Mutating a nanobody against Hfq

The target is the RNA-binding protein Hfq: MAKGQSLQDPFLNALRRERIPVSIYLVNGIKLQGQIESFDQFVILLKNTVNQMVYKHAISTVVPARPVSHHSGDRPASDRPAEKSEE

The starting nanobody, numbered sequentially along its chain: QVQLVESGGGLVQAGGSLRLSCTASGRTFSPAYVAWFRQAPGKERDRVSAIDLKNGDTWYHDSVKGRFTISRDNAKNTVYLQMNSLKPEDTAVYYCAALVVIDPGGYIFRIYWGQGTQVTVSS

Predicted complex (target, then binder):
């Protein structure tokens, strides 16, 4: 069981929580735009005019439209480690 | 146009079971996957389970693994979500979604949503 993917989830959680517009570049050169509505170990749900789902493994780069803000205070970010279920 | 019809939601006590159904109608279409999502009040819409319509492979979110089973009946053009050992945390609107490939590589899916069915699990 691969557990390593959830360590990158704080970045995606911040983008989703702050509703930061993103550009998602795929390894094949396709560019998608929208806001991250949700995600799990394998996919991102992208909110835009048509609503799309995209595999994480096909993503080359996620570019935020603005820098990700730090939450106020020192409290740990409340994110959900989406546990992987694929083997 | 694709139309998805969900049924089987309702009120059930903790520990109980429900079976949700999702039937595609209107015309033949070829989604790569059918998935169940759920949305609790104040939360995002999360993927719960999915089935690959070509090979029958299934996926489950860890929070439902071992309790929920997705299956299909090709003759009825219907996908089911059997939900056992229900917990109050499973309370949500459950949406069926058809996931249609829109790129040549099969990496991007357009989502066609059903209208949702309420599942309420009382303690």
């Amino acid at each position: 069981m691969a557990k390593g993917q959830s360590l990158q989830d704080p970045f995606l959680n911040a983008l989703r929580r702050e509703r930061i517009p993103v550009s998602i570049y795929l390894v094949n050169g396709i560019k998608l735009q929208g806001q991250i509505e949700s995600f799990d170990q394998f996919v991102i749900l992208l909110k835009n005019t048509v609503n799309q789902m995209v595999y994480k493994h096909a993503i080359s780069t996620v570019v935020p439209a603005r820098p990700v803000s730090h939450h106020s205070g020192d409290r740990p970010a409340s994110d959900r480690p989406a546990e992987k279920s694929e083997e | 146009q694709v139309q998805l019809v969900e049924s089987g939601g309702g009120l059930v006590q903790a520990g109980g079971s429900l079976r949700l159904s999702c039937t595609a109608s209107g015309r033949t279409f070829s989604p790569a996957y059918v998935a169940w999502f759920r949305q609790a009040p104040g939360k995002e819409r999360d993927r719960v389970s999915a089935i690959d319509l070509k090979n029958g492979d299934t996926w489950y979110h860890d929070s439902v693994k071992g309790r929920f089973t997705i299956s299909r009946d090709n003759a009825k053009n219907t996908v089911y979500l059997q939900m056992n050992s229900l917990k109050p945390e499973d309370t949500a609107v459950y949406y069926c979604a058809a996931l249609v490939v829109i790129d040549p590589g099969g990496y991007i899916f357009r989502i066609y949503w059903g209208q949702g069915t309420q599942v309420t699990v009382s303690s």

All structures here are computed rather than measured, so read every effect on binding as a prediction.

The first candidate puts asparagine in place of Tyr107 in the binder's CDR3 loop. The tyrosine rests against the target's Asn28 and Ala58 and forms a backbone hydrogen bond with its Tyr55. Once this mutation is adopted, the binder is predicted to bind much more loosely than the starting design, which remains the current lead. The complex cannot be modeled reliably, perhaps because a small polar side chain cannot replace the ring's broad surface.

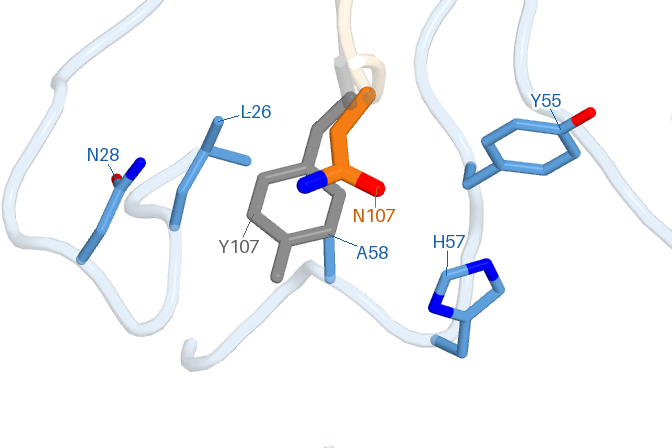
Asparagine in place of Tyr107 near the target's Asn28, Tyr55 and Ala58, with the old side chain gray, the new one orange and target residues blue. Dashes in these pictures mark polar contacts in a single prediction; the text follows the consensus of the predictions, so the two can differ.

Next door in CDR3, asparagine goes in place of Gly106, which only grazes the target's Tyr55. Should the binder carry it, predicted affinity falls sharply, and no dependable binding geometry emerges. Glycine allows backbone angles that other residues resist, so the loop may need it for shape.

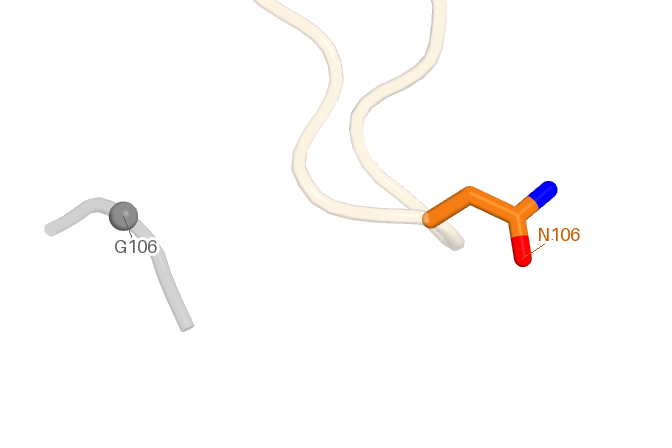
Asparagine in place of Gly106, overlaid on the earlier pose, with no target residue close enough to draw.

Threonine in place of Leu99 alters a CDR3 residue that lies against the target's Met53. If this mutation is made, the binder is expected to bind far worse. Its placement becomes uncertain; threonine, shorter and partly polar, is probably a poor partner for the greasy methionine.

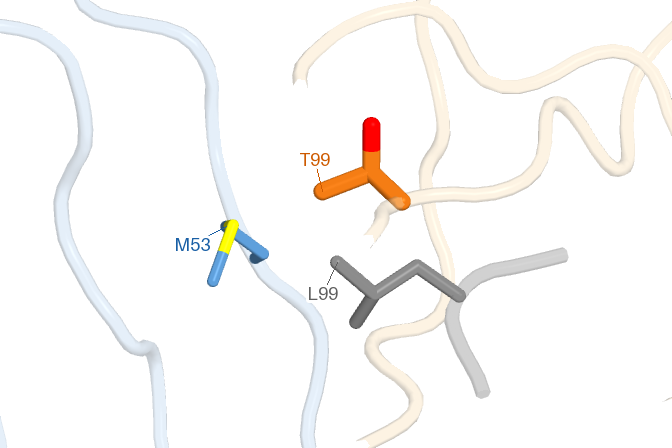
Threonine in place of Leu99, with the target's Met53.

Another candidate has arginine in place of Gly106, the binder's light contact with target Tyr55. With it, the binder is predicted to hold on much more loosely, again without a trustworthy structure. A long charged side chain fares like a small neutral one, which points toward the loss of glycine itself.

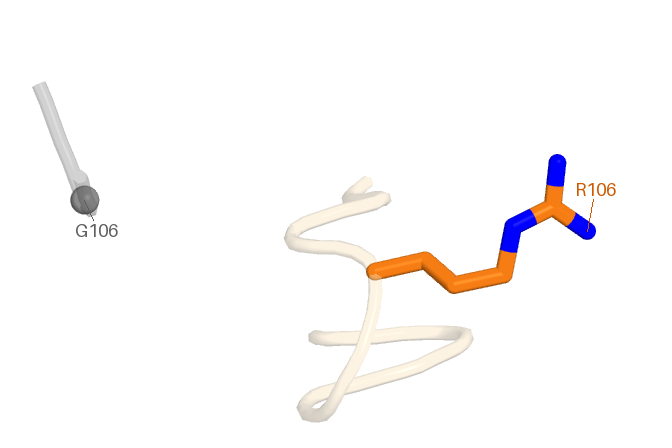
Arginine in place of Gly106, overlaid on the earlier pose, with no target residue within drawing range.

Two CDR3 mutations come together: tyrosine in place of Asp103, which brushes the target's Asn28 and Ile30, and glutamine in place of Arg110, which leans on its Val50. Should the binder carry both, its computed affinity falls. The tyrosine settles against Ile30, while the glutamine only skims Val50 and Asn51. The weaker Val50 contact may outweigh the gain, but the effects cannot be separated.

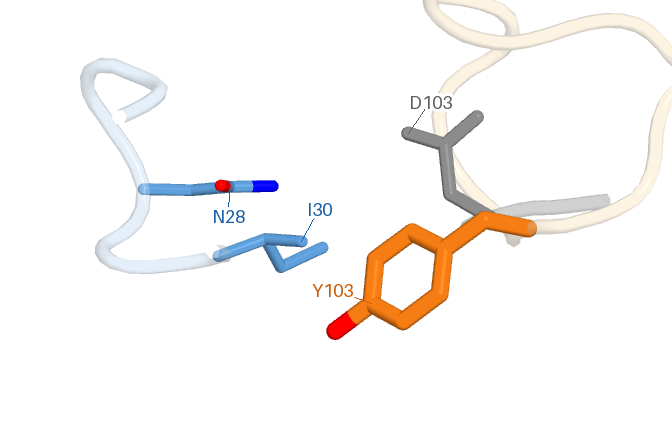
Tyrosine in place of Asp103, with the target's Asn28 and Ile30.

The next pair is leucine in place of Ile108 and isoleucine in place of Arg110. Ile108, also in CDR3, nestles among the target's Leu26, Ile30, Leu32 and Gln52, while Arg110 meets its Val50. If both mutations are made, the binder is predicted to bind worse. The model cannot place it with confidence, and either leucine's different branching or the loss of arginine could be responsible.

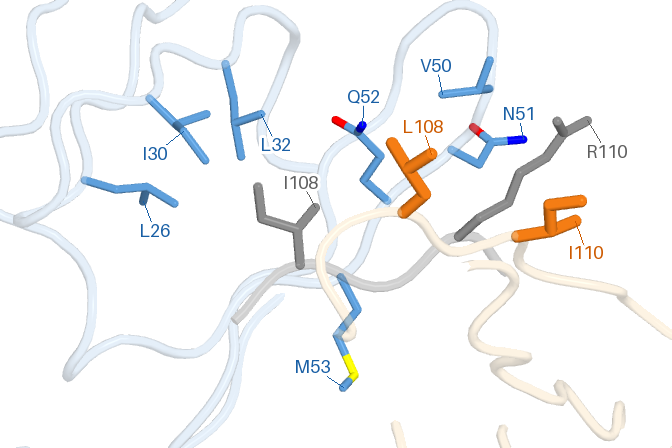
Leucine in place of Ile108 and isoleucine in place of Arg110, overlaid on the earlier pose, with target residues including Leu26, Leu32 and Val50.

Valine in place of Ile108 trims one carbon from the side chain in that largely hydrophobic target patch. Once it is adopted, the binder is predicted to bind much more tightly, and this candidate becomes the current lead. Val108 keeps the target's Leu32 and Gln52, gives up Leu26 and Ile30, and reaches Val54. The smaller residue may let the loop sit more snugly against the target's strand.

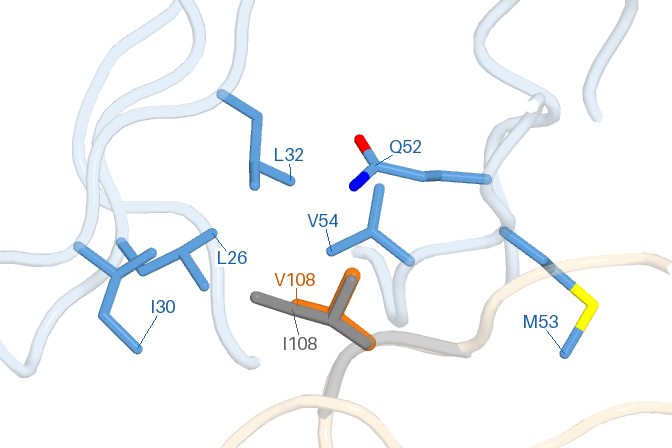
Valine in place of Ile108, with the target's Leu26, Ile30, Leu32, Gln52 and Val54.

Phenylalanine now goes in place of both Val108, which touches the target's Leu32, Gln52 and Val54, and Arg110, which touches its Val50. Should the binder carry the pair, its predicted affinity drops steeply, and no reliable complex is found. A ring could well crowd a site that suits valine, although the mutation at 110 may also contribute.

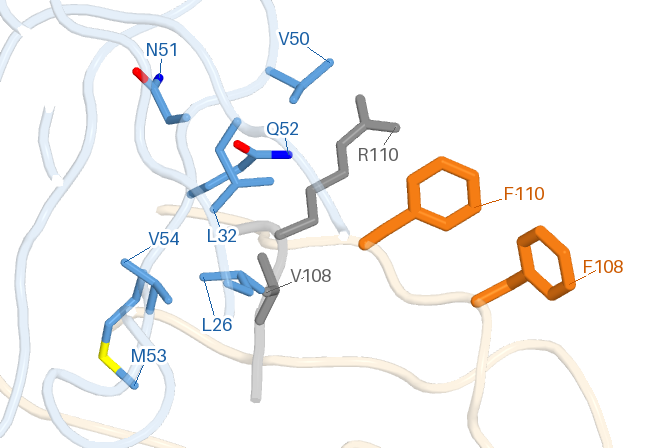
Phenylalanine in place of Val108 and Arg110, overlaid on the earlier pose, with target residues including Leu32, Val50 and Val54.

Histidine in place of Leu99 is combined with phenylalanine in place of Arg110, changing the binder's contacts with target Met53 and Val50 respectively. If these mutations are made, binding is expected to be far worse. The binder's position is unresolved. A polar ring may suit Met53 poorly, but this candidate shares Phe110 with the previous one, so the cause is ambiguous.

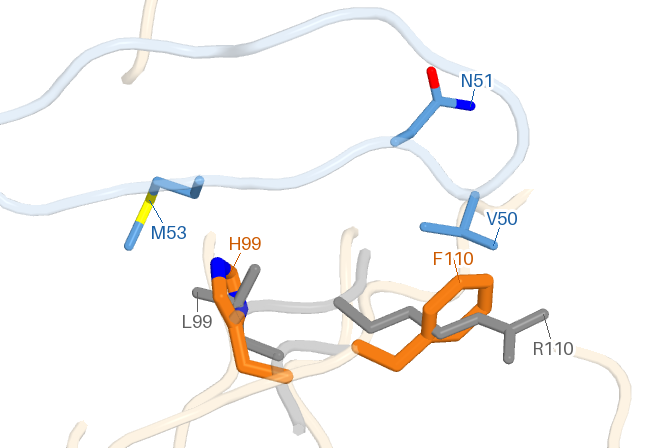
Histidine in place of Leu99 and phenylalanine in place of Arg110, overlaid on the earlier pose, with the target's Val50, Asn51 and Met53.

Leucine in place of Gly106 brings a hydrophobic side chain to the spot that grazes target Tyr55. Once it is adopted, the modeled binder binds much more loosely and finds no settled position. Polar, charged and greasy replacements now behave alike, as expected if the backbone is what matters.

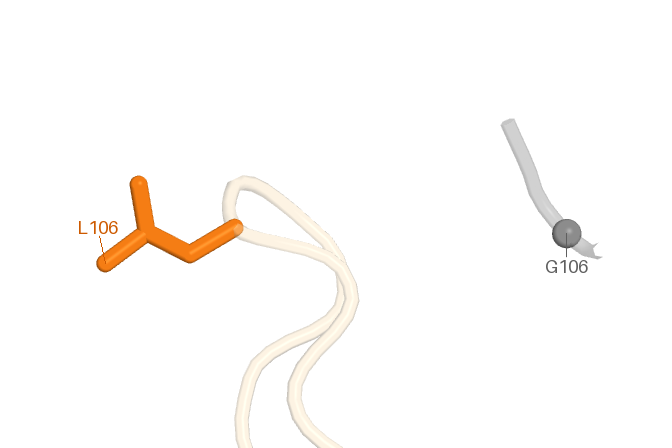
Leucine in place of Gly106, overlaid on the earlier pose, with no target residue near enough to show.

Alanine in place of Phe109 removes a CDR3 ring that lies against the target's Met53 and Tyr55; this residue also forms a backbone hydrogen bond with Met53. Should the binder carry alanine, its predicted affinity falls a long way. The hydrogen bond survives, but the side-chain contacts vanish. The binder's Trp59, Ile102 and Ile111 also lose the target's Phe42, Gln52 and Leu45 respectively, though its Tyr107 regains a contact with Asn28. The ring seems to steady the wider interface.

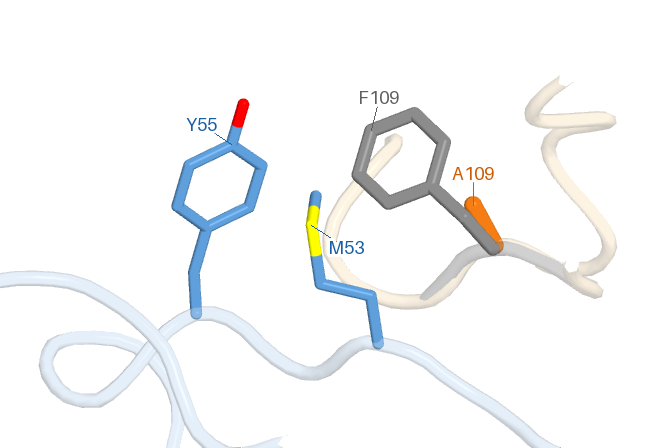
Alanine in place of Phe109, with the target's Met53 and Tyr55.

Glutamine in place of Leu99 offers the target's Met53 a polar neighbor of similar size. If it is introduced, the binder is predicted to bind far worse. Gln99 still touches Met53, but the binder's Phe37 and Ile111 come away from the target's Leu45. An amide probably disturbs this hydrophobic cluster.

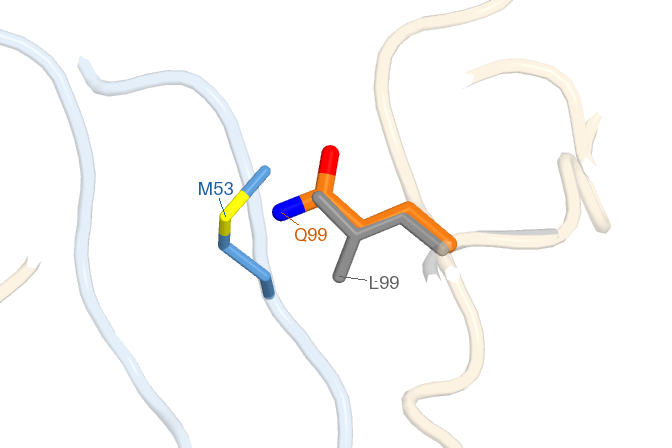
Glutamine in place of Leu99, with the target's Met53.

Tyrosine in place of Phe109 adds a hydroxyl to the ring lying against target Met53 and Tyr55. Once this mutation is adopted, the binder is expected to bind more loosely. Both contacts and the backbone hydrogen bond persist, so they do not explain the decline. Burying a hydroxyl without a partner is one possible cost.

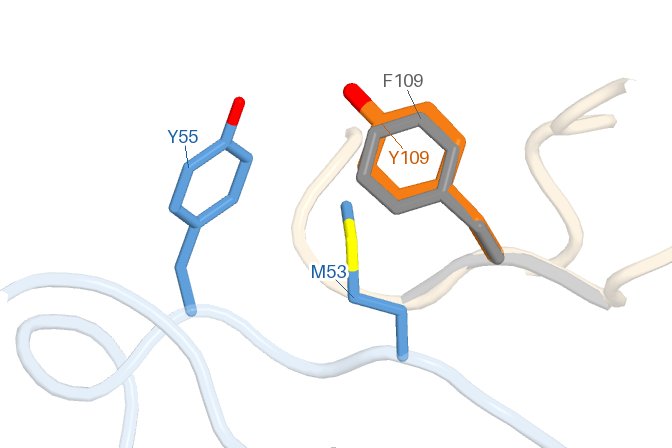
Tyrosine in place of Phe109, with the target's Met53 and Tyr55.

In CDR1, isoleucine goes in place of Tyr33, which has only a glancing contact with the target's Tyr55. Should the binder carry it, predicted affinity rises, and the current lead now holds both Ile33 and Val108. Ile33 is just as peripheral, but the binder's Tyr107 regains its contact with target Asn28. The benefit may be indirect, through how CDR3 settles.

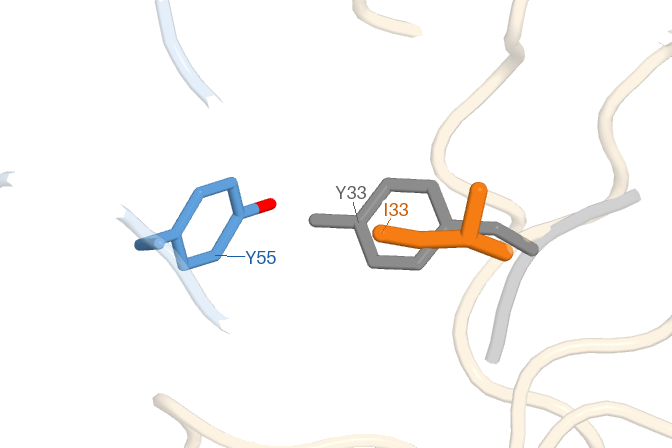
Isoleucine in place of Tyr33, with the target's Tyr55.

Glycine in place of Tyr107 strips away the ring beside the target's Asn28 and Ala58, at the residue whose backbone pairs with target Tyr55. If this mutation is made, computed binding is far worse, with no credible arrangement of the complex. As with asparagine, losing the ring is the likely cause, and extra flexibility may add to it.

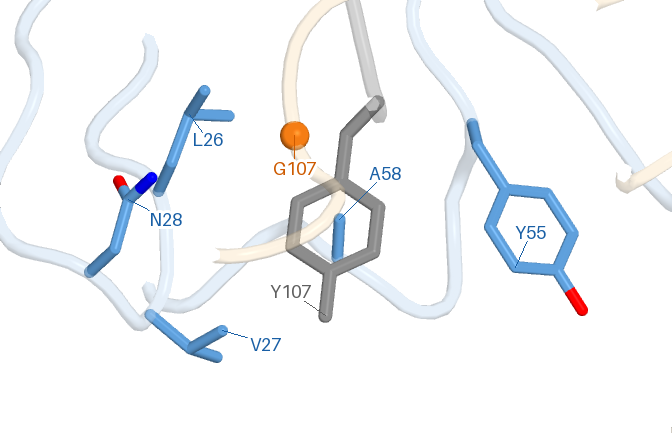
Glycine in place of Tyr107, with target residues including Asn28, Tyr55 and Ala58.

The next candidate pairs phenylalanine in place of Tyr107, beside target Asn28 and Ala58, with methionine in place of Phe109, beside target Met53 and Tyr55. Once both are adopted, the binder is predicted to bind more loosely. Phe107 preserves the tyrosine's contacts. Met109 keeps its backbone bond and touches Tyr55, but no longer lies against Met53, and the binder's Trp59 loses target Asp40. This suggests position 109 as the cause, without isolating it.

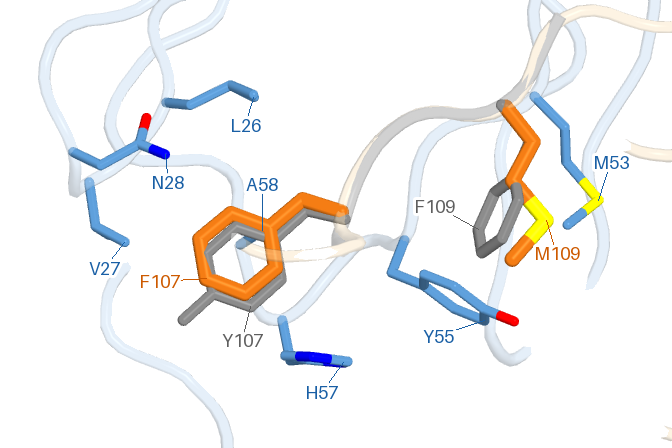
Phenylalanine in place of Tyr107 and methionine in place of Phe109, with target residues including Asn28, Met53, Tyr55 and Ala58.

Serine in place of Gly106 adds only a small side chain where the loop skims target Tyr55. Should the binder carry it, expected affinity drops sharply, and the model again yields no firm placement. Even serine is not tolerated, strengthening the inference that the loop needs glycine's backbone freedom.

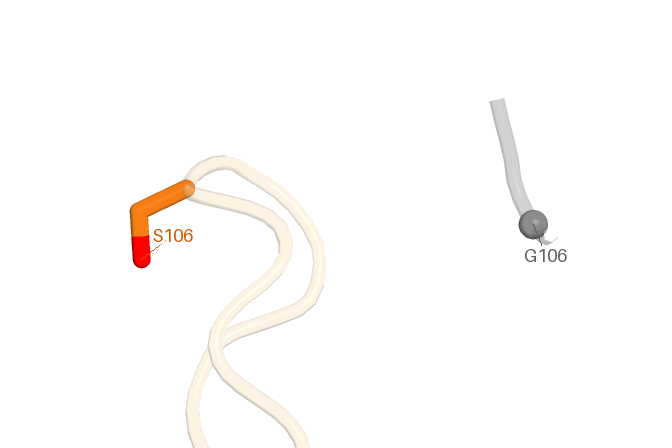
Serine in place of Gly106, overlaid on the earlier pose, with no target residue close enough to appear.

Methionine in place of Leu99 keeps a hydrophobic residue against the target's Met53. If it is introduced, the binder is predicted to bind worse. The contact remains, and the setback is milder than with threonine or glutamine. Hydrophobicity appears to matter here, with leucine's branched shape perhaps fitting best.

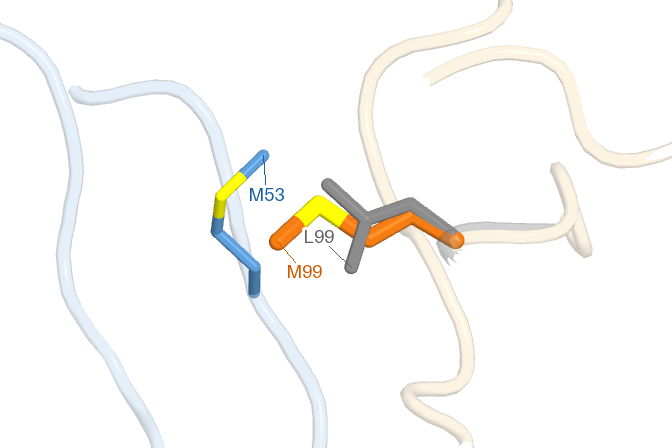
Methionine in place of Leu99, with the target's Met53.

Arginine in place of Asp52, a CDR2 residue with no lasting target contact, comes with glutamate in place of Gly105, a CDR3 residue that brushes target Asn28. Once both are adopted, the binder is predicted to bind more tightly, making this the current lead. Arg52 hydrogen-bonds to the target's Tyr55, and Glu105 lies against and hydrogen-bonds to its Asn28. The binder's Tyr107 gains target Val27, while its Ile102 and Ile111 lose Gln52 and Leu45 respectively. The longer side chains plausibly help by reaching polar partners, though neither can be credited alone.

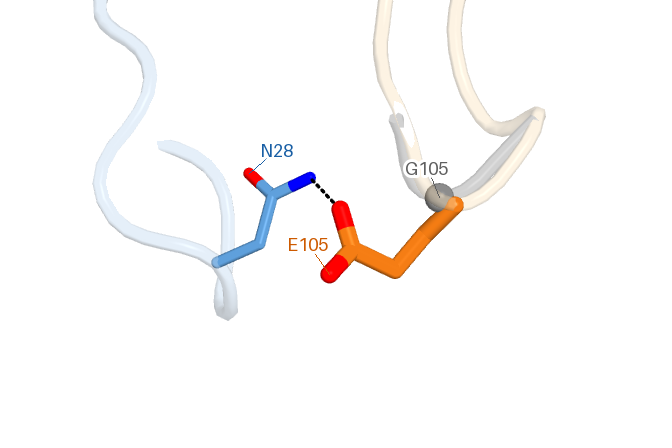
Glutamate in place of Gly105, with the target's Asn28.

This last candidate is the best overall, predicted to bind far better than the start. It carries Ile33, Arg52, Glu105 and Val108: QVQLVESGGGLVQAGGSLRLSCTASGRTFSPAIVAWFRQAPGKERDRVSAIRLKNGDTWYHDSVKGRFTISRDNAKNTVYLQMNSLKPEDTAVYYCAALVVIDPEGYVFRIYWGQGTQVTVSS

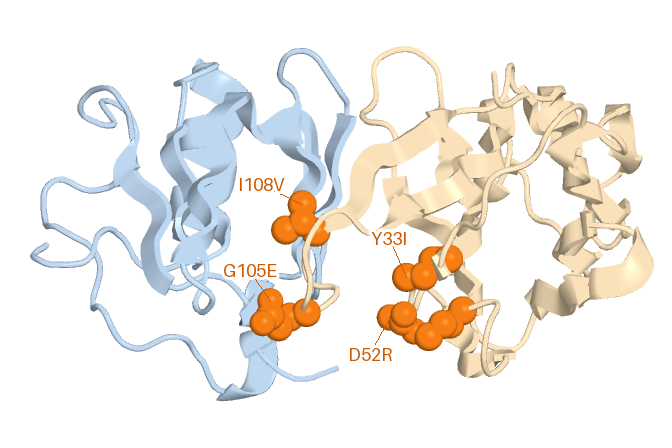
The whole final complex, with the target pale blue, the binder pale orange and side chains that differ from the start as orange spheres.

The predictions favor a binder whose CDR3 runs along the target's strand, with Tyr107, Phe109 and Ile111 making backbone hydrogen bonds to target Tyr55, Met53 and Asn51. They favor an aromatic ring at 107, a compact valine at 108 against target Leu32 and Val54, and phenylalanine at 109 with leucine at 99 around target Met53. Around this core, they favor isoleucine at 33 and the pairing of Arg52 and Glu105, which reach target Tyr55 and Asn28.

The framework contributes too, although it is never mutated here. The binder's Phe37 and Trp113 cover target Leu45, and its Glu44 and Arg47 form salt bridges with target Arg16 and Asp40.

The predictions argue against replacing Gly106, removing the ring at 107 or 109, adding a hydroxyl at 109, or making 99 polar. More tentatively, they disfavor bulk at 108 and replacing Arg110 beside target Val50, since those mutations appear only in pairs.